The binder covers a mixed surface on a Knr4/Smi1-like domain-containing protein from Bacillales. The site takes in part of a helix, several strands and the loops around them, where aromatic side chains lie among acidic and basic ones. The binder is a 79-residue minibinder of two helices joined by a loop.

Target sequence: MELYNGIDFWAEGEEPISDAAISLAEKRLGVKLPPSYKELLKVKNGGTLNFPKFFLEEKDKQRITIPEINGIDFEGEKGILASKHWIKECGLPDHIIILWGDYHSWIALNYEETTEHPTVVYFYTDYENWSQIQIAKDFDRFLKKLSRGHILNPVKLKPSYTRKKM

Starting binder: MSPEEILEKIAKALRFIRRKIYYIRNMIEKFIRRIRRRGGPDDEDVEDFMEQLNDKLRALRRLFEYLRYLIRMFLRAIR

Predicted complex (target, then binder):
């Protein structure tokens, strides 16, 4: 998947995962993963992003950097299948699937009232409690706000028409 | 709050401190590898990295302040 004229979504990442493995993960999690997230995993099974900036327009013009998005790991403590572990360790709500975090903040898919079509939420803490805000109504909108909110240095990028609109 | 409950919060805060330090180390290592592949950083790379680093350092400072608060509460609870 490309966001900016030949620039891949993934900067680095793991080997692609099969449809069968994705279906097994969905069964284990008890949810349906967003179709666009599944397509990303078939390109790379988690990794670092070429466009990691996300503006929280509703939160006083603050921005966050989302440097990675997790994939599926059946054997280890990484990836979205480890969500229950981090929920318990950090005291997060149990209806989420964690896409990324730095232990003080987390980006997650929110399945509070659904097993399909989750929202995307951002968690942050004052060390007593977690606060959350919805940052996108679905994963597709989350992806679009990454592509819309970032200006990349062109050192390894081909010149593009959008660069002139800065 | 019982002394035992406060000790649990202290232990949790210490685990968060350890994990944040490891996160910062990995963040620095990833940045160094990226700029080496590119033949060095530009001004925007440095600005973005420093913004992220400062955010993590501020979070770590607040976590130490919280730890200090918890220790004071513990000492009062066992008096």

All structures and outcomes here are model predictions, and experiments could show something different.

At the start, binder helix 1 runs past the target's W86, E89, C90, D102 and Y103, while helix 2 meets the target's T65, H104, Y127 and E128. Every swap is in the binder, and each step is compared with the parent, the best design up to that point.

## Step 1: D55Y

Per the model, D55Y probably lowers affinity for the target. Binder D55, on helix 2, sits close to the like charge of target D102. Tyrosine removes that charge but adds a bulky ring, and the variant has no reliable pose, so its contacts cannot explain the loss. The starting design remains the parent.

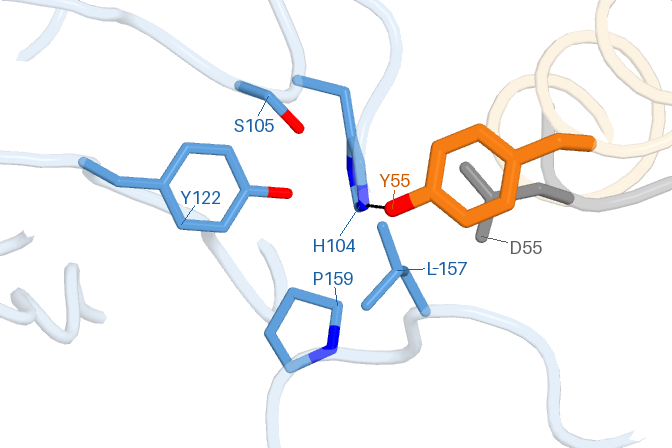
D55Y with target H104, S105 and Y122 among the residues drawn; the old side chain is gray, the new one orange and the target's residues blue. The close-ups each come from a single predicted structure, whose polar contacts are dashed; the text goes by what most predictions agree on, which may be fewer bonds.

## Step 2: K12H/E44S

K12H/E44S in the binder is expected to lower affinity. On helix 1, K12 grazes target E89 and C90, while H12 grazes only E89. Position 44, on helix 2, has no lasting contact either way. The binder shifts, and its E51 gains a salt bridge to target K53. Losing a positive charge near E89 may matter, but these faint contacts explain little. Neither swap is kept.

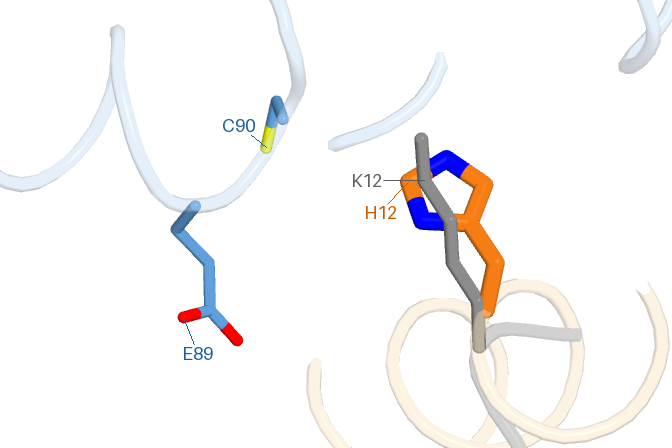
K12H beside target E89 and C90.

## Step 3: R19Y/P41A

For R19Y/P41A, predicted binding is much higher. Binder R19, on helix 1, rests against target W86 and Y103. Y19 keeps those partners, also packs against target E89, and hydrogen bonds to it. Tyrosine plausibly suits this spot by offering a ring to the aromatics and a hydroxyl to the acid. Loop position 41 makes no stable contact, though replacing proline could alter the backbone, so the gain belongs to the pair. This becomes the parent.

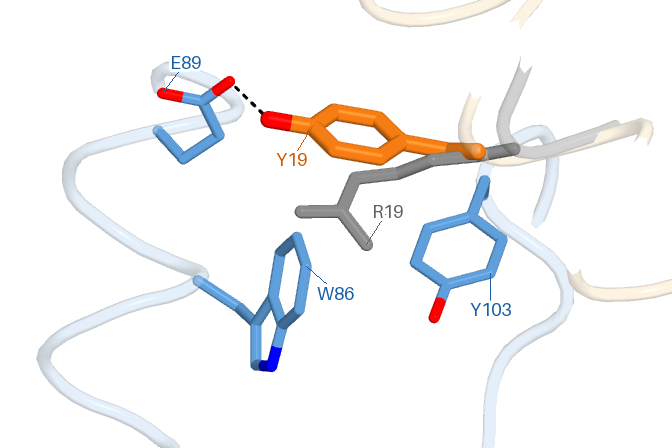
R19Y with target W86, E89 and Y103.

## Step 4: E51V

With E51V, computed binding comes out about equal to the parent's. In this parent, E51 on helix 2 only brushes target K53, and valine only brushes target I151. Trading one marginal contact for another appears to cost nothing, and the parent is unchanged.

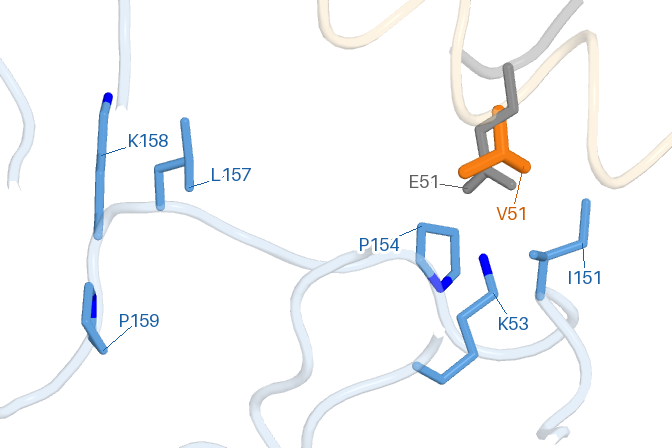
E51V near target K53 and I151.

## Step 5: L63A

Per the model, L63A probably weakens binding. Binder L63, on helix 2, lies against target Y127. Alanine still touches that ring, and binder F16 now reaches it too. A methyl group presumably covers the ring less well than leucine does, and the new contact does not compensate. L63 stays.

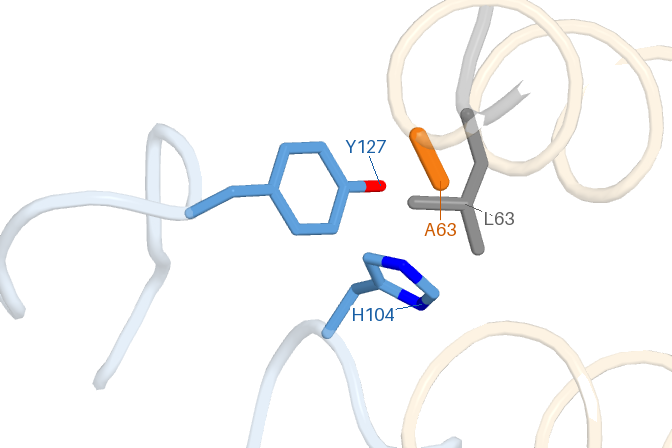
L63A with target H104 and Y127.

## Step 6: R37N/L63V

R37N/L63V is expected to reduce affinity. On helix 1, R37 forms a salt bridge with target E12, whereas the short, neutral asparagine finds no regular partner. V63 still packs against target Y127, again joined by binder F16. The result fits a preference for leucine's longer reach at 63, but the swap at 37 could also contribute. The parent holds.

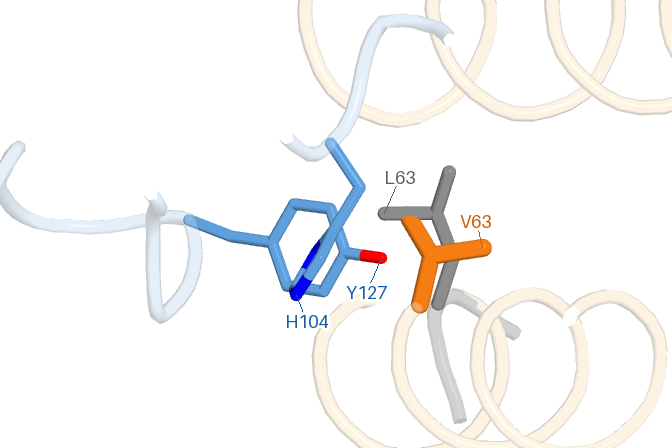
L63V with target H104 and Y127.

## Step 7: F16Y/Y22F/K56A/R62N

For F16Y/Y22F/K56A/R62N, modelled binding is far lower. On helix 1, position 16 still lies on target C90 and position 22 stays out of contact. On helix 2, alanine gives up K56's packing and salt bridge with target D102, while position 62 still skims target Y127.

The binder moves, bringing its Y23 onto target W100 and its E44 into a salt bridge with target R148. Leaving position 56 without a partner may hurt, as may the added hydroxyl at 16, but the effects cannot be separated. All are dropped.

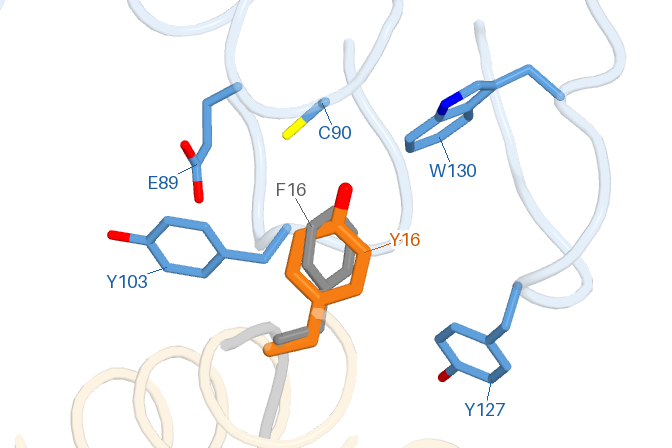
F16Y among target E89, C90, Y103, Y127 and W130.

## Step 8: K20M

With K20M, predicted binding comes out stronger than the parent's. Binder K20, on helix 1, hydrogen bonds to the backbone of target D102 and packs against target H104. Methionine loses that bond and lightly touches target D102, Y103, H104 and Y127, while binder F16 gains packing on Y103. A flexible, uncharged chain probably fits among these rings without the cost of shielding a charge from water. K20M joins R19Y/P41A in the parent.

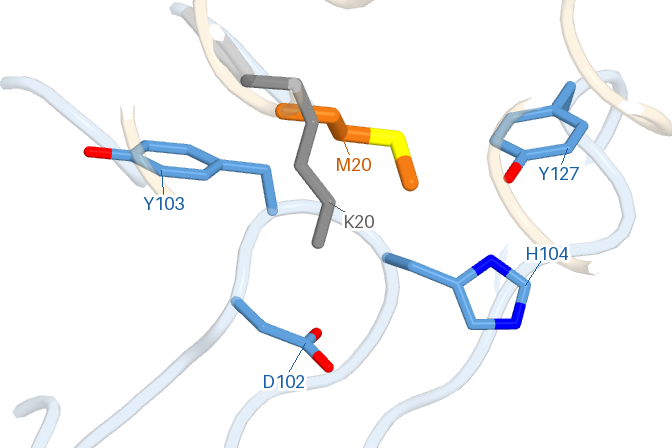
K20M with target D102, Y103, H104 and Y127.

## Step 9: Y19W/E44T/R62W/Y66H

Per the model, Y19W/E44T/R62W/Y66H probably lowers affinity sharply. Binder W19 keeps tyrosine's packing partners and adds target C90, but loses the hydrogen bond to target E89. T44 barely reaches target H150, where E44 packs. W62 gains packing on target D126 and Y127, while H66 retains only packing on target E128, losing Y66's hydrogen bond to it and its contact with Y127.

The pose changes: binder R15 loses its salt bridge to E89, and binder F16 leaves E89 and C90 for target Y127 and W130. Added aromatic surface seems a poor substitute for the lost interactions, though no single swap can be blamed. The parent stands.

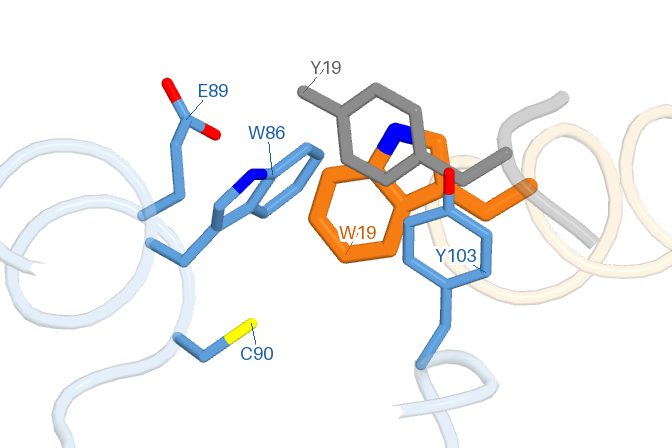
Y19W with target W86, E89, C90 and Y103.

## Step 10: R34K/R38N/D48N/L63A

R34K/R38N/D48N/L63A is expected to weaken binding. On helix 1, position 34 trades packing on target L152 for a glancing contact with target E12, and position 38 remains free. On helix 2, position 48 trades packing on target H150 for a light touch on target K53. A63 still meets target Y127.

As the binder shifts, its F16 and M20 settle on Y127, with F16 also reaching target W130 and leaving E89. Binder E44 comes off H150. L63A is unfavorable alone in step 5, so it may account for some of this loss. None is carried forward.

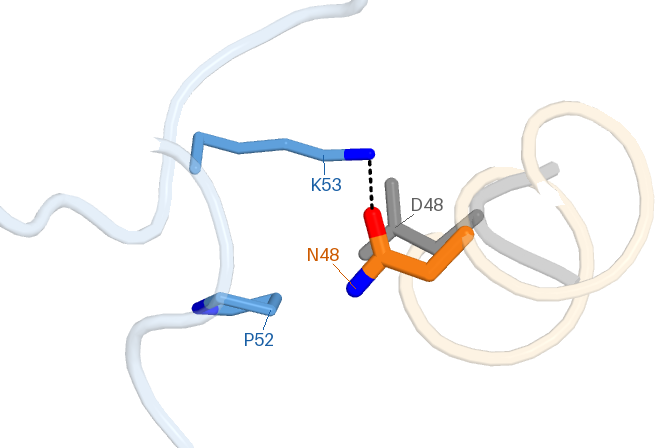
D48N near target P52 and K53, with the old binder laid onto the new pose.

## Step 11: F16L/Y69D

For F16L/Y69D, predicted binding is steady. Binder F16 packs against target E89, C90 and Y103, whereas the smaller leucine just grazes target C90, Y103 and Y127. Position 69, on helix 2, makes no consistent contact. Binder Y66 exchanges packing on target E128 for a hydrogen bond to the Y127 backbone, and binder E44 leaves target H150. A ring at 16 appears dispensable in this combination. The parent is retained.

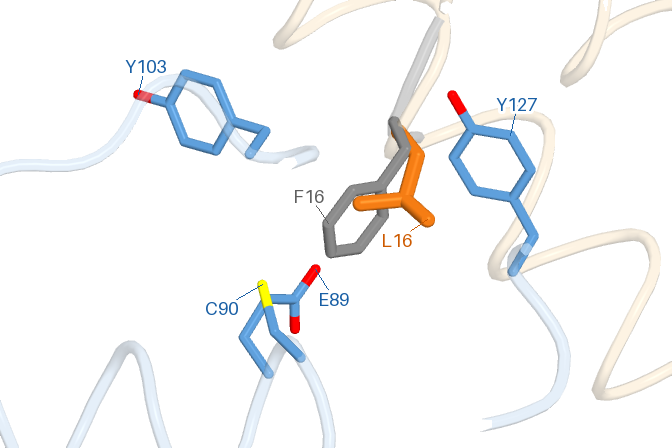
F16L with target E89, C90, Y103 and Y127.

## Step 12: M20F/A41Q

With M20F/A41Q, modelled binding comes out weaker than the parent's. Binder F20 packs against target H104 but lacks methionine's light contacts with target D102, Y103 and Y127. Loop position 41 remains off the target. A rigid ring may adapt less well to this space, although an effect of the loop swap cannot be excluded. M20 and A41 stay.

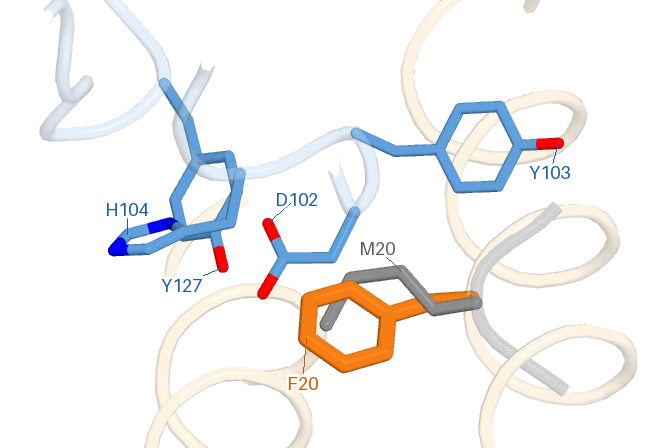
M20F with target D102, Y103, H104 and Y127.

## Step 13: Y23R/R37E/A41G/D45G

Per the model, Y23R/R37E/A41G/D45G probably reduces affinity greatly. In the parent, Y23 on helix 1 lies against target D102 and Y103, and R37 pairs with target E12. Binder A41 is free, and D45 skims target H150, I151 and L152.

The variant cannot be placed with confidence, so any cause is conjecture. It removes an interface ring, puts an acid where E12 had a positive partner, and adds glycines that could loosen the loop and the start of helix 2. The set is discarded.

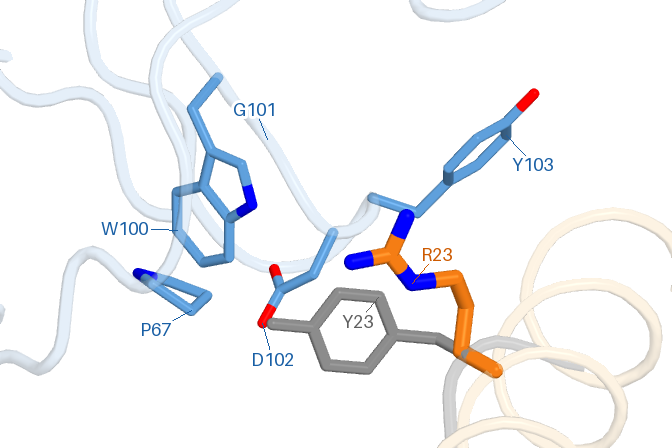
Y23R with target P67, W100, G101, D102 and Y103.

## Step 14: Y19F/F49L

Y19F/F49L is expected to lower affinity substantially. Binder F19 still packs against target W86 and Y103 but loses both the packing and the hydrogen bond with target E89. Position 49, on helix 2, does not engage the target either way. In the shifted pose, binder Y23 hydrogen bonds to target W100 and binder E51 pairs with target K53.

Arginine, tryptophan and phenylalanine at 19 all lack tyrosine's bond to E89, which suggests the hydroxyl matters. Still, F49L could disturb the binder's own packing. The parent is unchanged.

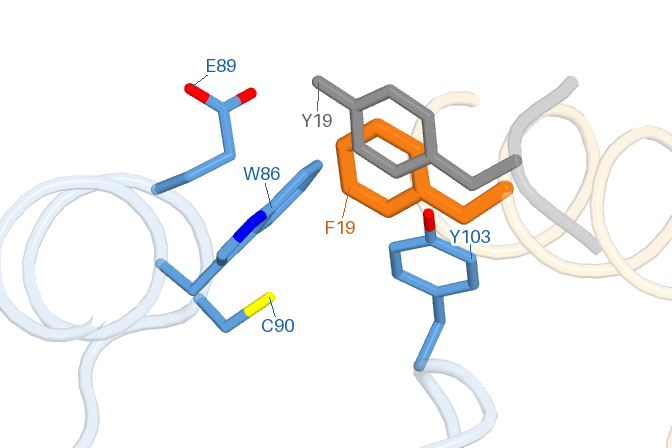
Y19F with target W86, E89, C90 and Y103.

## Step 15: Q52M/L53F/K56N/Y69D

For Q52M/L53F/K56N/Y69D, all on helix 2, predicted binding is higher. Binder Q52 packs against target T65, and methionine extends this to target P67, a reasonable match for a nonpolar chain. N56 replaces lysine's packing and salt bridge at target D102 with a hydrogen bond to target H104, so that bridge is not essential. Positions 53 and 69 stay clear of the target.

The binder repositions, with its M20 packing on target Y127 and its E51 pairing with target K53, although its D55 comes close to the like-charged D102. No swap is isolated, and the whole set enters the parent.

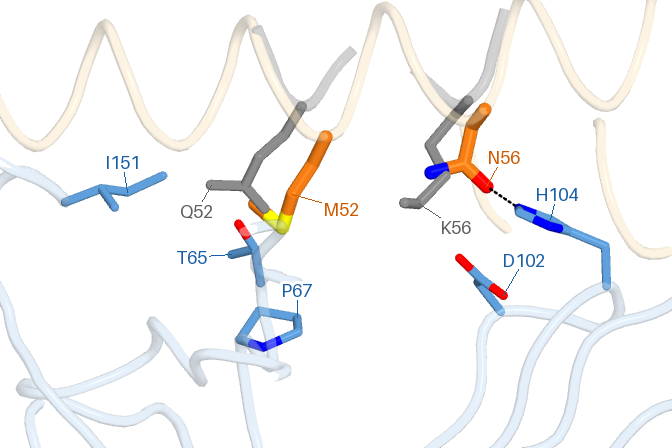
Q52M and K56N with target T65, P67, D102, H104 and I151.

## Step 16: R37K/M52L

With R37K/M52L, computed binding comes out level with the parent's. Binder K37 does not hold arginine's salt bridge to target E12, while L52 packs against target T65 and P67 as methionine does. This suggests that the bridge contributes little and that either nonpolar chain can serve at 52. The parent stays.

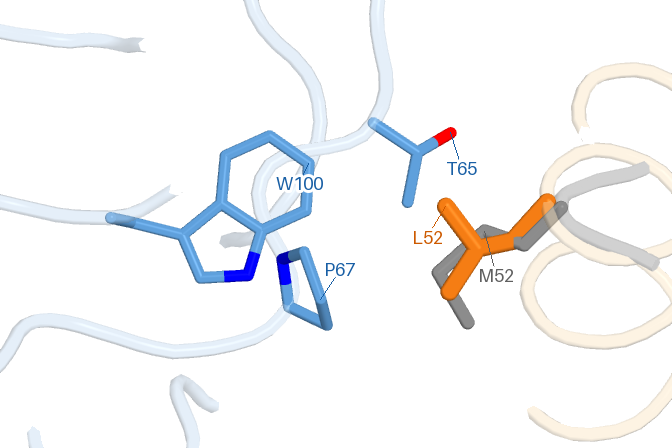
M52L with target T65, P67 and W100.

## Step 17: Y23K/R36E/A59I/Y66I

Per the model, Y23K/R36E/A59I/Y66I probably causes a large drop in affinity. In the parent, Y23 rests on target D102 and Y103, and R36 on helix 1 is free. On helix 2, A59 fits against target H104 with a backbone hydrogen bond to target Y127. Binder Y66 packs against target Y127 and E128 and hydrogen bonds to the latter.

No dependable pose emerges. Removing both rings and crowding alanine's site are plausible causes, but neither is tested alone. These swaps are dropped.

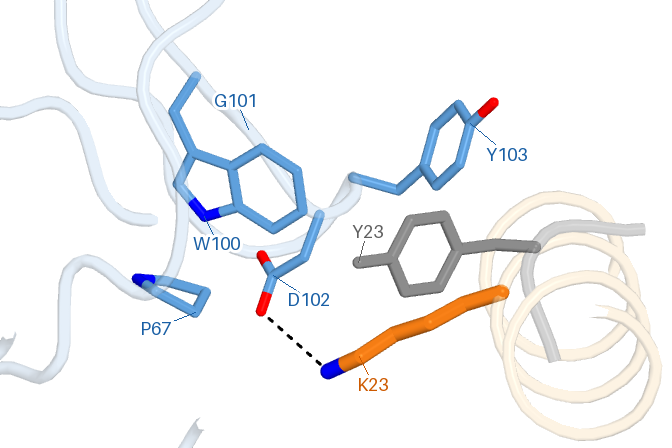
Y23K with target P67, W100, G101, D102 and Y103.

## Step 18: R34K/R37K/M52L/R58E

R34K/R37K/M52L/R58E is expected to leave affinity intact. Binder position 34 loses its faint contact with target A11 and E12, and this time K37 keeps the salt bridge to E12. L52 packs against target P67 but not T65. Position 58, on helix 2, has no lasting contact with either charge. These positions seem tolerant of such swaps, and the parent is retained.

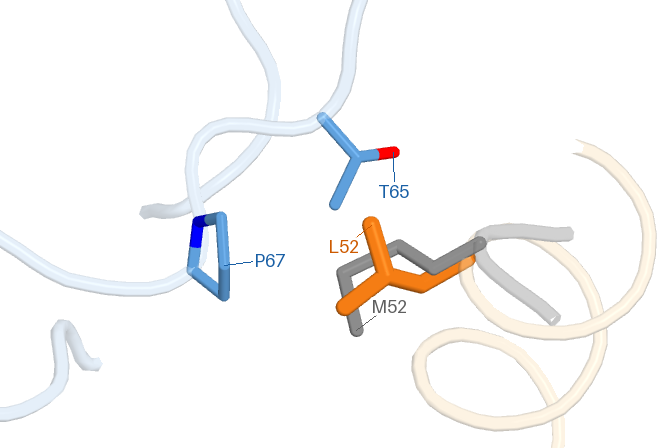
M52L with target T65 and P67.

## The resulting design

The best design is the one from step 15, carrying R19Y/K20M/P41A/Q52M/L53F/K56N/Y69D. It is predicted to bind far better than the start, and its interface is modelled with confidence.

Final binder: MSPEEILEKIAKALRFIRYMIYYIRNMIEKFIRRIRRRGGADDEDVEDFMEMFNDNLRALRRLFEYLRDLIRMFLRAIR

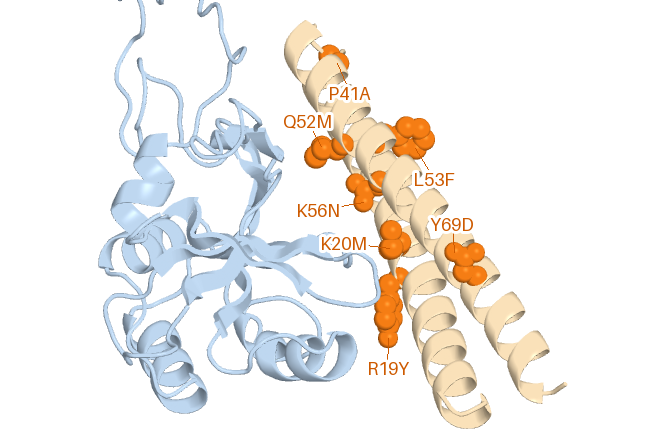
The whole final complex, with the target pale blue, the binder pale orange and side chains that differ from the start as orange spheres.

## What this target wants

On binder helix 1, the predictions favor tyrosine at 19, with its ring against target W86 and Y103 and its hydroxyl bonded to E89. They favor flexible, uncharged methionine at 20, between target H104 and Y127. Binder Y23 covers target D102 and Y103, and position 16 accepts phenylalanine or leucine near target C90.

On helix 2, they favor leucine at 63 against target Y127, flanked by small A59 and by Y66, which bonds to target E128. The evidence for binder positions 23, 59 and 66 comes only from combined swaps. Methionine or leucine suits 52 beside target P67, and asparagine at 56 offers a hydrogen bond to target H104.

Salt bridges surround this core, including binder K9, R15 and K30 with target E128, E89 and E68. The bridges tested at binder 37 and 56 appear negotiable.

The predictions disfavor shrinking binder L63 and placing tyrosine at 55. With less certainty, since other swaps accompany them, they also disfavor phenylalanine or tryptophan at 19, phenylalanine at 20, a basic residue at 23, and losing the tyrosine at 66.